Engineer: The target is flagellin from Eubacteriales, with this sequence: MAYRDMNGNITINENAANADIKRLCAAKQYLVDSENAINSLIKQAADGQGETATAVVEKANELKMQIEKLISALENTEDYISRTVAKYKRIDKEVTESIINSTRIFGDEINGGN

The starting nanobody, numbered sequentially like the target, is: QVQLVESGGGLVQAGGSLRLSCTASGRTRYINTMAWFRQAPGKERDRVSAINIKDGSTWYHDSVKGRFTISRDNAKNTVYLQMNSLKPEDTAVYYCAASYSISFNDEDIFAYWGQGTQVTVSS

Analyst: All structures and effects on binding here are computed predictions, untested by experiment.

Engineer: Is the binder replacement Ser101Arg likely to strengthen binding?

Analyst: No, it is predicted to weaken it. In CDR3, Ser101 touches target Cys25 and hydrogen-bonds to target Glu78. The arginine mutant has no reliable bound arrangement, so its contacts cannot tell us why. The starting design remains the baseline.

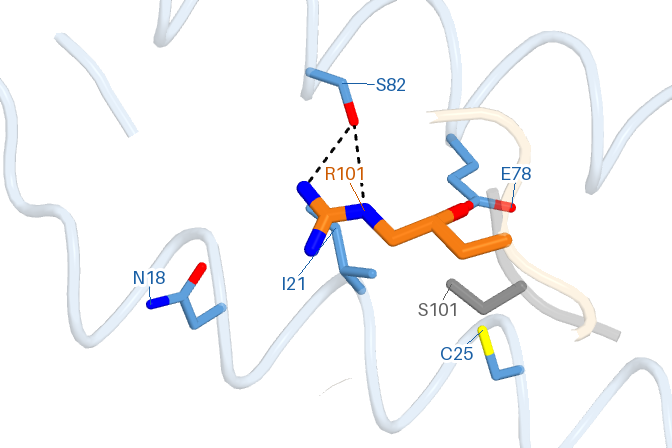
Ser101Arg is shown with the old side chain in gray, the new one in orange, and target residues including Ile21, Cys25 and Glu78 in blue. These views use one predicted model apiece and draw its polar contacts as dashes; the description keeps to bonds found in a majority of the models.

Engineer: Is predicted binding gained or reduced with Arg29Tyr?

Analyst: Neither; it's about unchanged. Arg29 in CDR1 forms a salt bridge with target Glu68, whereas tyrosine finds no lasting partner. That bridge alone seems to contribute little. The baseline keeps arginine.

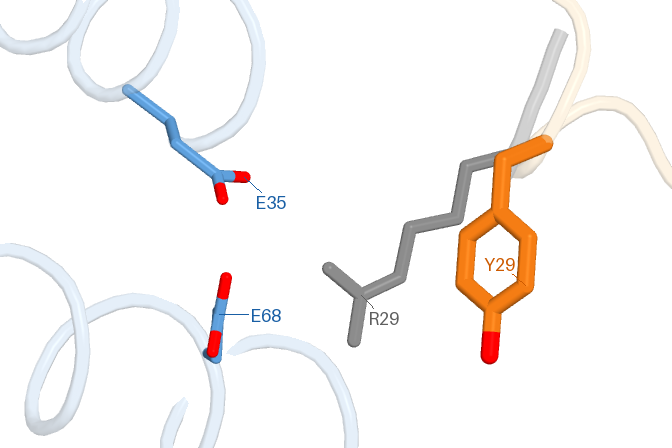
Arg29Tyr is shown with target Glu35 and Glu68.

Engineer: Is the Arg29Lys/Tyr100Asn mutant expected to bind worse than the baseline?

Analyst: No, it's predicted to bind better, and it becomes the baseline. Binder Lys29 pairs its positive charge with both Glu35 and Glu68 on the target. In CDR3, Tyr100 lies against target Lys28, Gln29 and Val32. Asparagine gives up Val32, keeps the backbone hydrogen bond to Lys28, and adds bonds to target Gln29 and the Cys25 backbone. Binder Asn32 also gains a hydrogen bond to target Glu75. The richer polar network may explain the gain, though neither replacement can be credited separately.

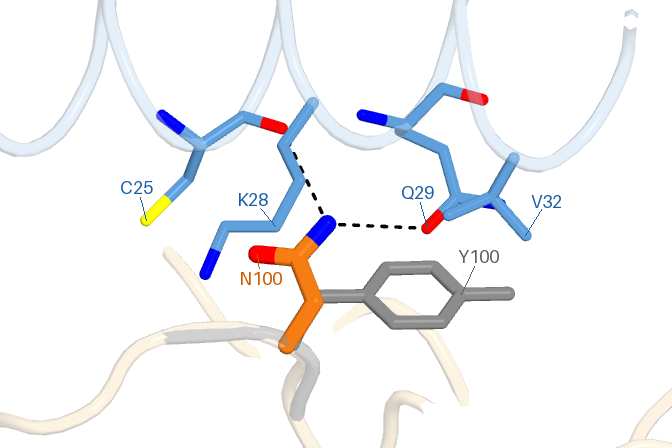
Tyr100Asn is shown with target Cys25, Lys28, Gln29 and Val32.

Engineer: How does Arg27Phe rate: helps, hurts, or neutral?

Analyst: It helps predicted binding greatly. Arg27 in CDR1 touches only target Asn36, while phenylalanine rests across target Val32, Glu35 and Asn36. Its flat ring probably covers the valine and the carbon portions of the polar neighbors on this helix. Phe27 joins the baseline.

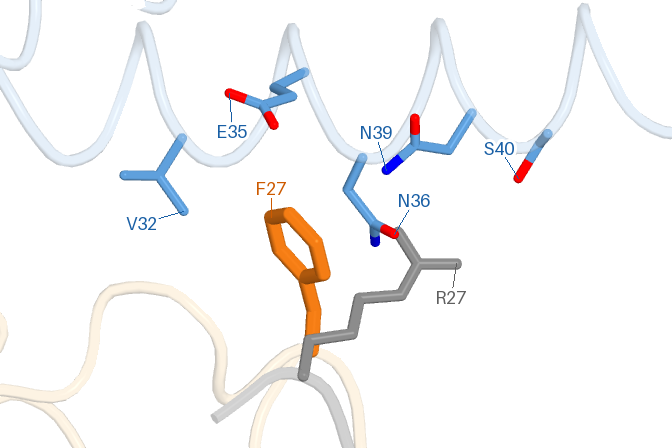
Arg27Phe is shown with target Val32, Glu35, Asn36 and Asn39.

Engineer: Is Tyr30Asp/Asn100Asp likely to strengthen binding?

Analyst: No, it is predicted to weaken it severely, so the baseline stands. Tyr30 in CDR1 contacts target Val32, Glu35 and Ile71 and hydrogen-bonds to Glu35. The mutant cannot be placed with confidence, but chemistry suggests two problems. Asp30 would put a negative charge near that glutamate, and Asp100 lacks the amide that lets asparagine donate a hydrogen bond to the target's Cys25 backbone.

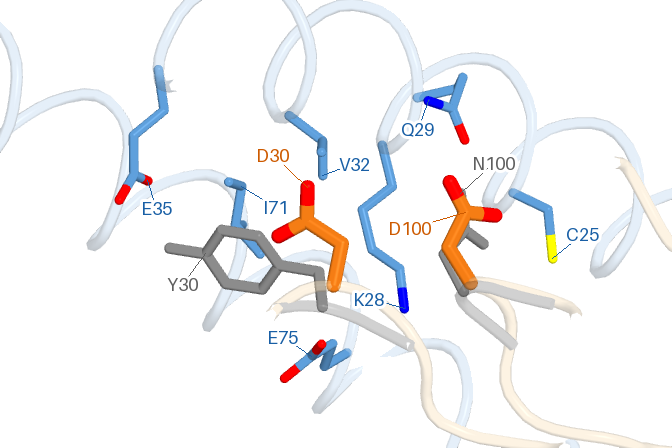
Tyr30Asp/Asn100Asp is overlaid on the baseline pose beside target Cys25, Gln29, Val32, Glu35 and Ile71.

Engineer: Is predicted binding gained or reduced with Ser101Lys/Asp106Phe?

Analyst: Gained, and both CDR3 replacements carry forward. Position 101 trades its hydrogen bond to target Glu78 for contact with target Ile21 and Cys25, plausibly through lysine's carbon chain. Position 106 gives up a salt bridge to target Lys22, and its new ring lies against target Ala17, Asn18, Ile21 and Val85. Binder Ser103 and Glu107 also gain hydrogen bonds to target Ser82 and Asn18, respectively. Covering this largely nonpolar patch may outweigh the polar contacts lost.

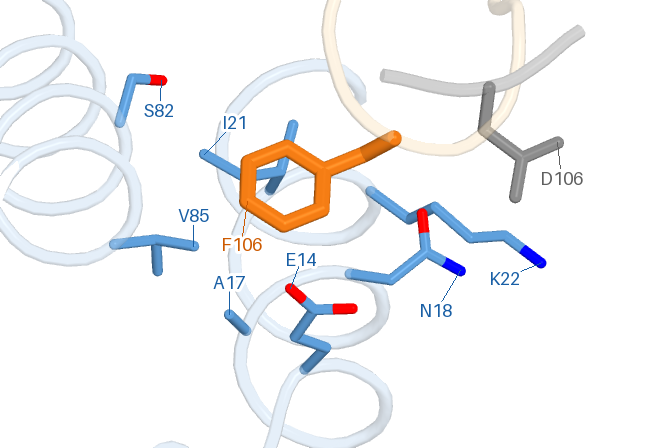
Asp106Phe is shown with target Ala17, Asn18, Ile21, Lys22 and Val85.

Engineer: Is the Tyr30Glu/Tyr112Val mutant expected to bind worse than the baseline?

Analyst: Yes, far worse in the prediction, and it is set aside. It removes the Tyr30 ring from target Val32 and Ile71, along with the hydrogen bond from Tyr112 in CDR3 to target Gln29. No dependable complex emerges. Repulsion by target Glu35 would fit both acidic replacements at binder position 30, but each comes with a second change.

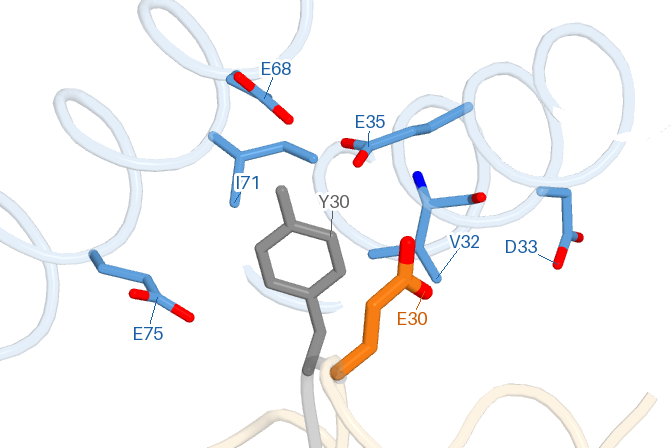
Tyr30Glu is overlaid on the baseline pose beside target Val32, Glu35 and Ile71.

Engineer: How does Phe27Leu/Ile102Thr rate: helps, hurts, or neutral?

Analyst: It hurts predicted binding badly, so the baseline holds. Ile102 in CDR3 leans against target Glu75 and Glu78, with a backbone hydrogen bond to the latter, while Phe27 covers the patch around target Val32. Both replacements shrink a nonpolar side chain, which may loosen the two loops together. The mutant's own contacts are too uncertain to confirm that.

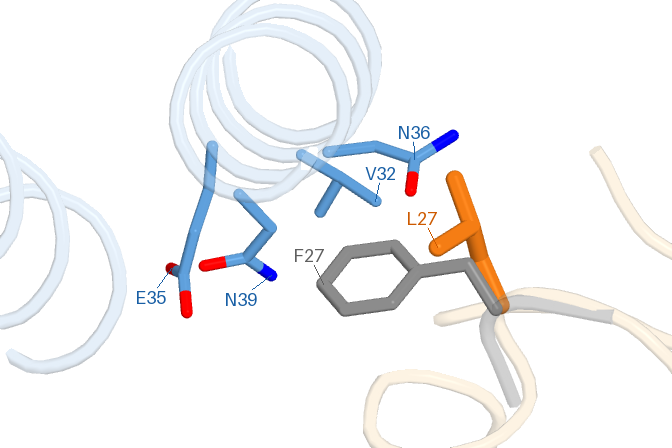
Phe27Leu is overlaid on the baseline pose beside target Val32, Glu35 and Asn36.

Engineer: Is Asn32Tyr/Lys101Asn likely to strengthen binding?

Analyst: No, weaker binding is expected, and neither replacement is kept. Tyr32 in CDR1 preserves the hydrogen bond to target Glu75 and adds packing there. However, the shorter Asn101 touches target Cys25 without reaching Ile21, and binder Glu107 loses its salt bridge to target Lys22. These CDR3 losses may be responsible.

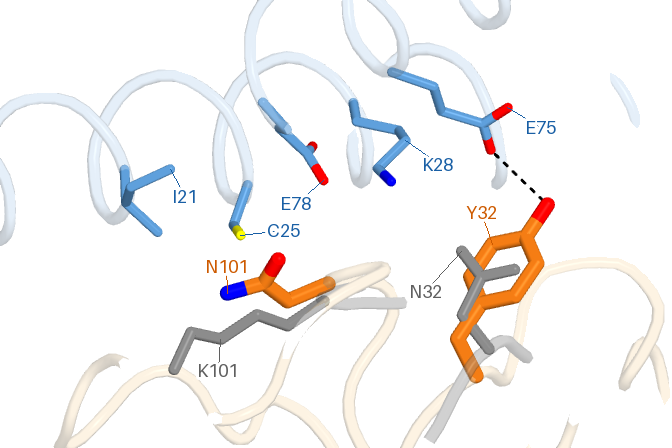
Asn32Tyr/Lys101Asn is shown with target Ile21, Cys25 and Glu75.

Engineer: Is predicted binding gained or reduced with Ile109Thr?

Analyst: Reduced. Ile109 in CDR3 spans target Lys22 and Cys25, whereas the smaller, more polar threonine reaches only Lys22. Since this is the sole replacement, it suggests that nonpolar cover over Cys25 matters. The baseline keeps isoleucine.

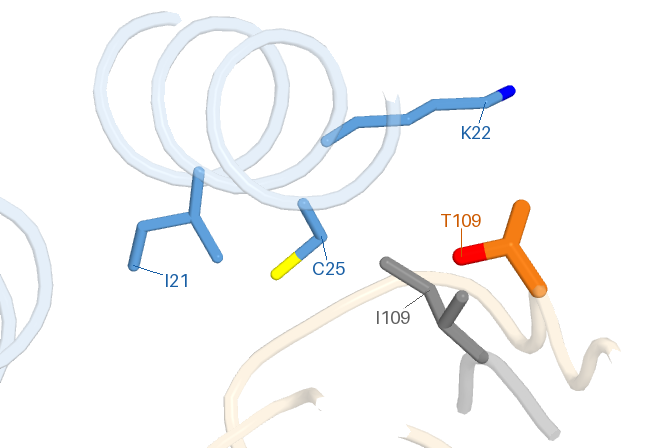
Ile109Thr is shown with target Ile21, Lys22 and Cys25.

Engineer: Is the Phe27Arg/Ile102Lys mutant expected to bind worse than the baseline?

Analyst: Yes, it's predicted to be far worse and is dropped. Lysine might seem a good partner for target Glu75 and Glu78, but isoleucine may suit their carbon stems better. The mutant also lacks the ring over target Val32, and without a trustworthy pose or separate replacements the blame cannot be divided.

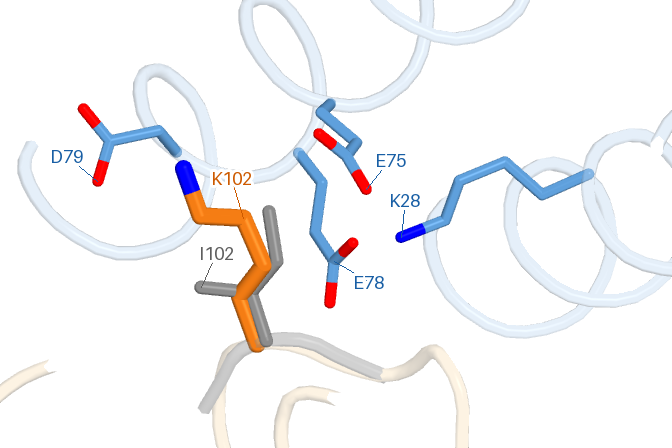
Ile102Lys is shown with target Lys28, Glu75, Glu78 and Asp79.

Engineer: How does Phe27Leu/Ser103Leu rate: helps, hurts, or neutral?

Analyst: It hurts modeled binding greatly, leaving the baseline unchanged. Leu103 has no hydroxyl to reproduce serine's hydrogen bond to target Ser82, and Leu27 lacks phenylalanine's broad face for target Val32, Glu35 and Asn36. Either loss could matter, and how this mutant would sit on the target is unresolved.

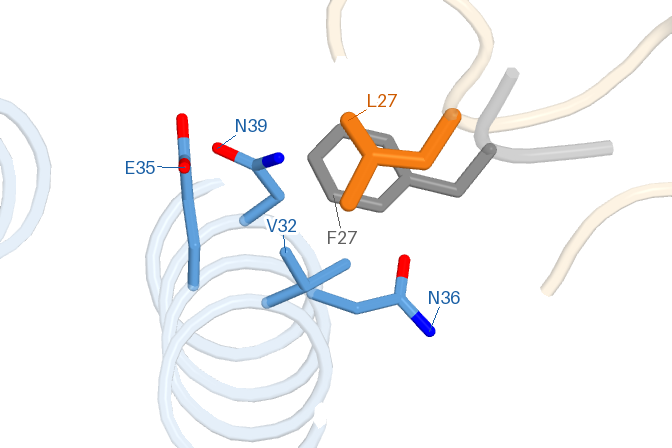
Phe27Leu is shown with target Val32, Glu35, Asn36 and Asn39.

Engineer: Is Phe27Arg/Asn100Leu likely to strengthen binding?

Analyst: No, the prediction is weaker binding, so the baseline stays. Arg27 contacts target Asn36 and Asn39 but leaves Val32 and Glu35. Leu100 keeps the backbone bond to target Lys28 but cannot make asparagine's bonds to target Cys25 and Gln29. Binder Lys29 also loses its bridge to target Glu35, so the cost may be spread over several contacts.

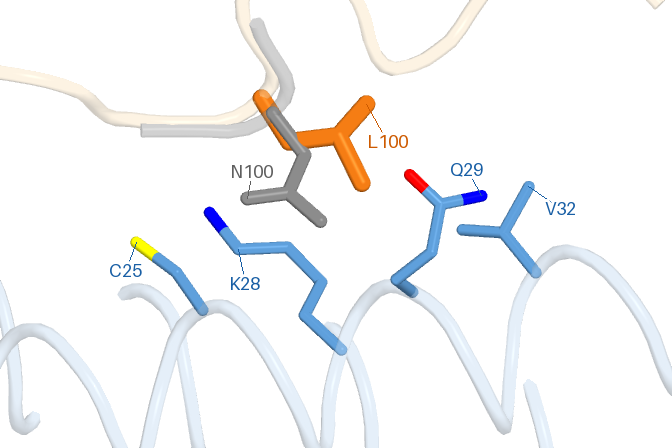
Asn100Leu is shown with target Cys25, Lys28, Gln29 and Val32.

Engineer: Is predicted binding gained or reduced with Phe27Tyr/Ser103Val?

Analyst: Reduced, and the mutant is not adopted. Tyr27 still covers target Val32 and Asn36, and it hydrogen-bonds to target Glu35 and Asn39. Val103 exchanges serine's hydrogen bond for packing against target Glu78 and Ser82, while binder Asn105 picks up a bond to Ser82. These contacts look reasonable and do not explain the decline.

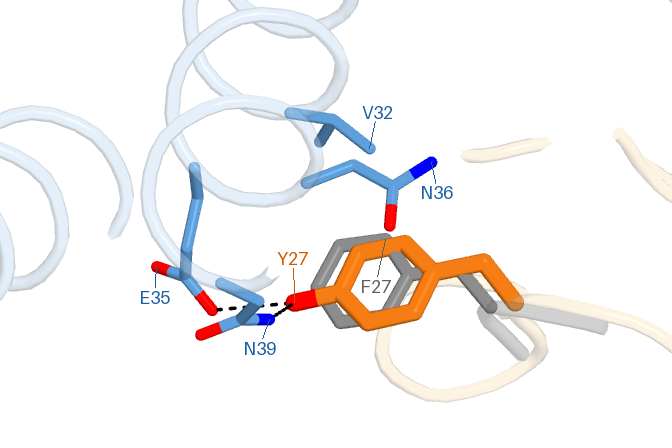
Phe27Tyr is shown with target Val32, Glu35, Asn36 and Asn39.

Engineer: Is the Asn100Leu/Glu107Asp mutant expected to bind worse than the baseline?

Analyst: No, they're predicted to be comparable, and the baseline is retained. Leu100 loses the hydrogen bonds to target Cys25 and Gln29, but keeps the backbone bond to Lys28 and lies along target Lys28, Gln29 and Val32. Asp107 preserves the salt bridge to target Lys22 and adds a hydrogen bond to target Asn18. The gains may offset the losses.

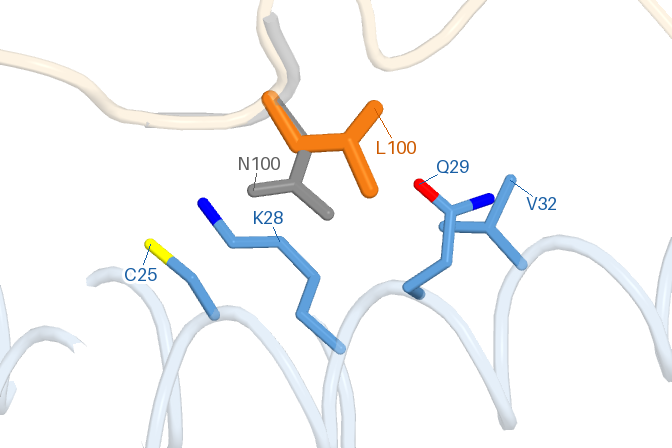
Asn100Leu is shown beside target Cys25, Lys28, Gln29 and Val32.

Engineer: How does Phe27Arg alone rate: helps, hurts, or neutral?

Analyst: It hurts predicted binding sharply, so Phe27 stays. Arginine hydrogen-bonds to target Asn36 but abandons target Val32 and Glu35. In CDR3, Asn100 loses its bond to target Gln29, while Ser103 and Asn105 gain bonds to target Glu78 and Ser82. This mirrors the large gain from Arg27Phe and points to the ring's packing. The contacts do not explain why the drop is milder alongside Asn100Leu.

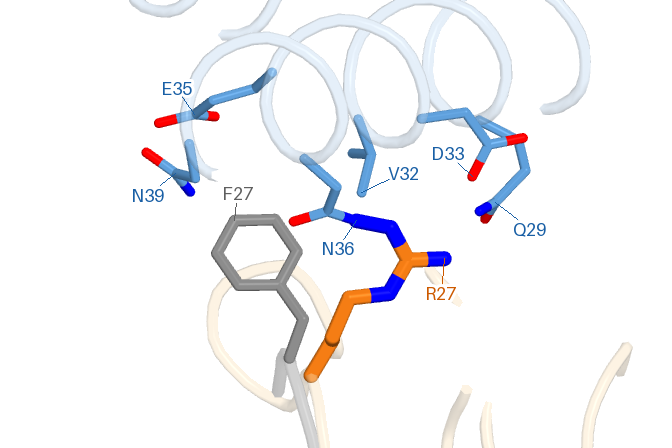
Phe27Arg is shown with target Val32, Glu35, Asn36 and Asn39.

Engineer: Is Phe27Leu/Ile102Arg likely to strengthen binding?

Analyst: No, it is predicted to weaken it greatly, and the baseline stands. The ring over target Val32 and the isoleucine against target Glu75 and Glu78 are both gone, and no convincing bound model results. Every replacement of binder Ile102 accompanies a loss of Phe27, so its own importance remains uncertain.

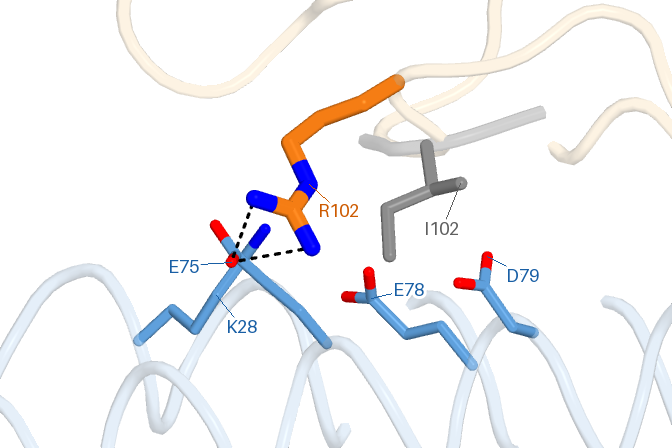
Ile102Arg is shown with target Lys28, Glu75, Glu78 and Asp79.

Engineer: Which design is best overall?

Analyst: The one carrying Arg27Phe/Arg29Lys/Tyr100Asn/Ser101Lys/Asp106Phe. It is predicted to bind far better than the start, with a confidently modeled interface. Its sequence is: QVQLVESGGGLVQAGGSLRLSCTASGFTKYINTMAWFRQAPGKERDRVSAINIKDGSTWYHDSVKGRFTISRDNAKNTVYLQMNSLKPEDTAVYYCAASNKISFNFEDIFAYWGQGTQVTVSS

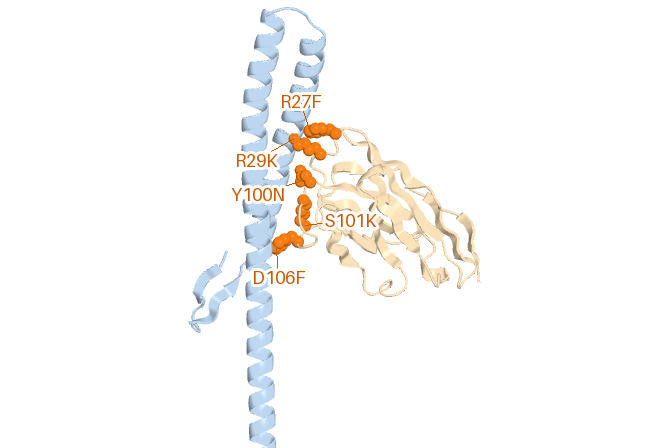
The whole final complex is shown with the target in pale blue, the binder in pale orange, and side chains that differ from the start as orange spheres.

Engineer: What does this target want from a binder?

Analyst: The predictions favor nonpolar cover on its helices, supported by matched polar contacts. In CDR1, the clearest preference is phenylalanine at 27, over target Val32, Glu35 and Asn36. Beside it, the favored design has Tyr30 reaching target Ile71, Lys29 pairing with target Glu35 and Glu68, and Asn32 bonding to target Glu75.

In CDR3, they favor Lys101 and Phe106 together around target Ile21, and Ile109 over target Cys25. Ile102 against target Glu78, Ser103 at target Ser82 and Tyr112 at target Gln29 complete the surface, though none is tested alone. Positions 100 and 107 look more flexible, accepting either asparagine with glutamate or leucine with aspartate. Both pairs keep the backbone bond to target Lys28 and the salt bridge to target Lys22.

The predictions argue directly against arginine at binder position 27 or 101 and threonine at 109. On the weaker evidence of paired replacements, they also discourage leucine or tyrosine at 27, an acid at 30, and polar or charged side chains at 102. Extra hydrogen bonds alone are no assurance of better predicted binding.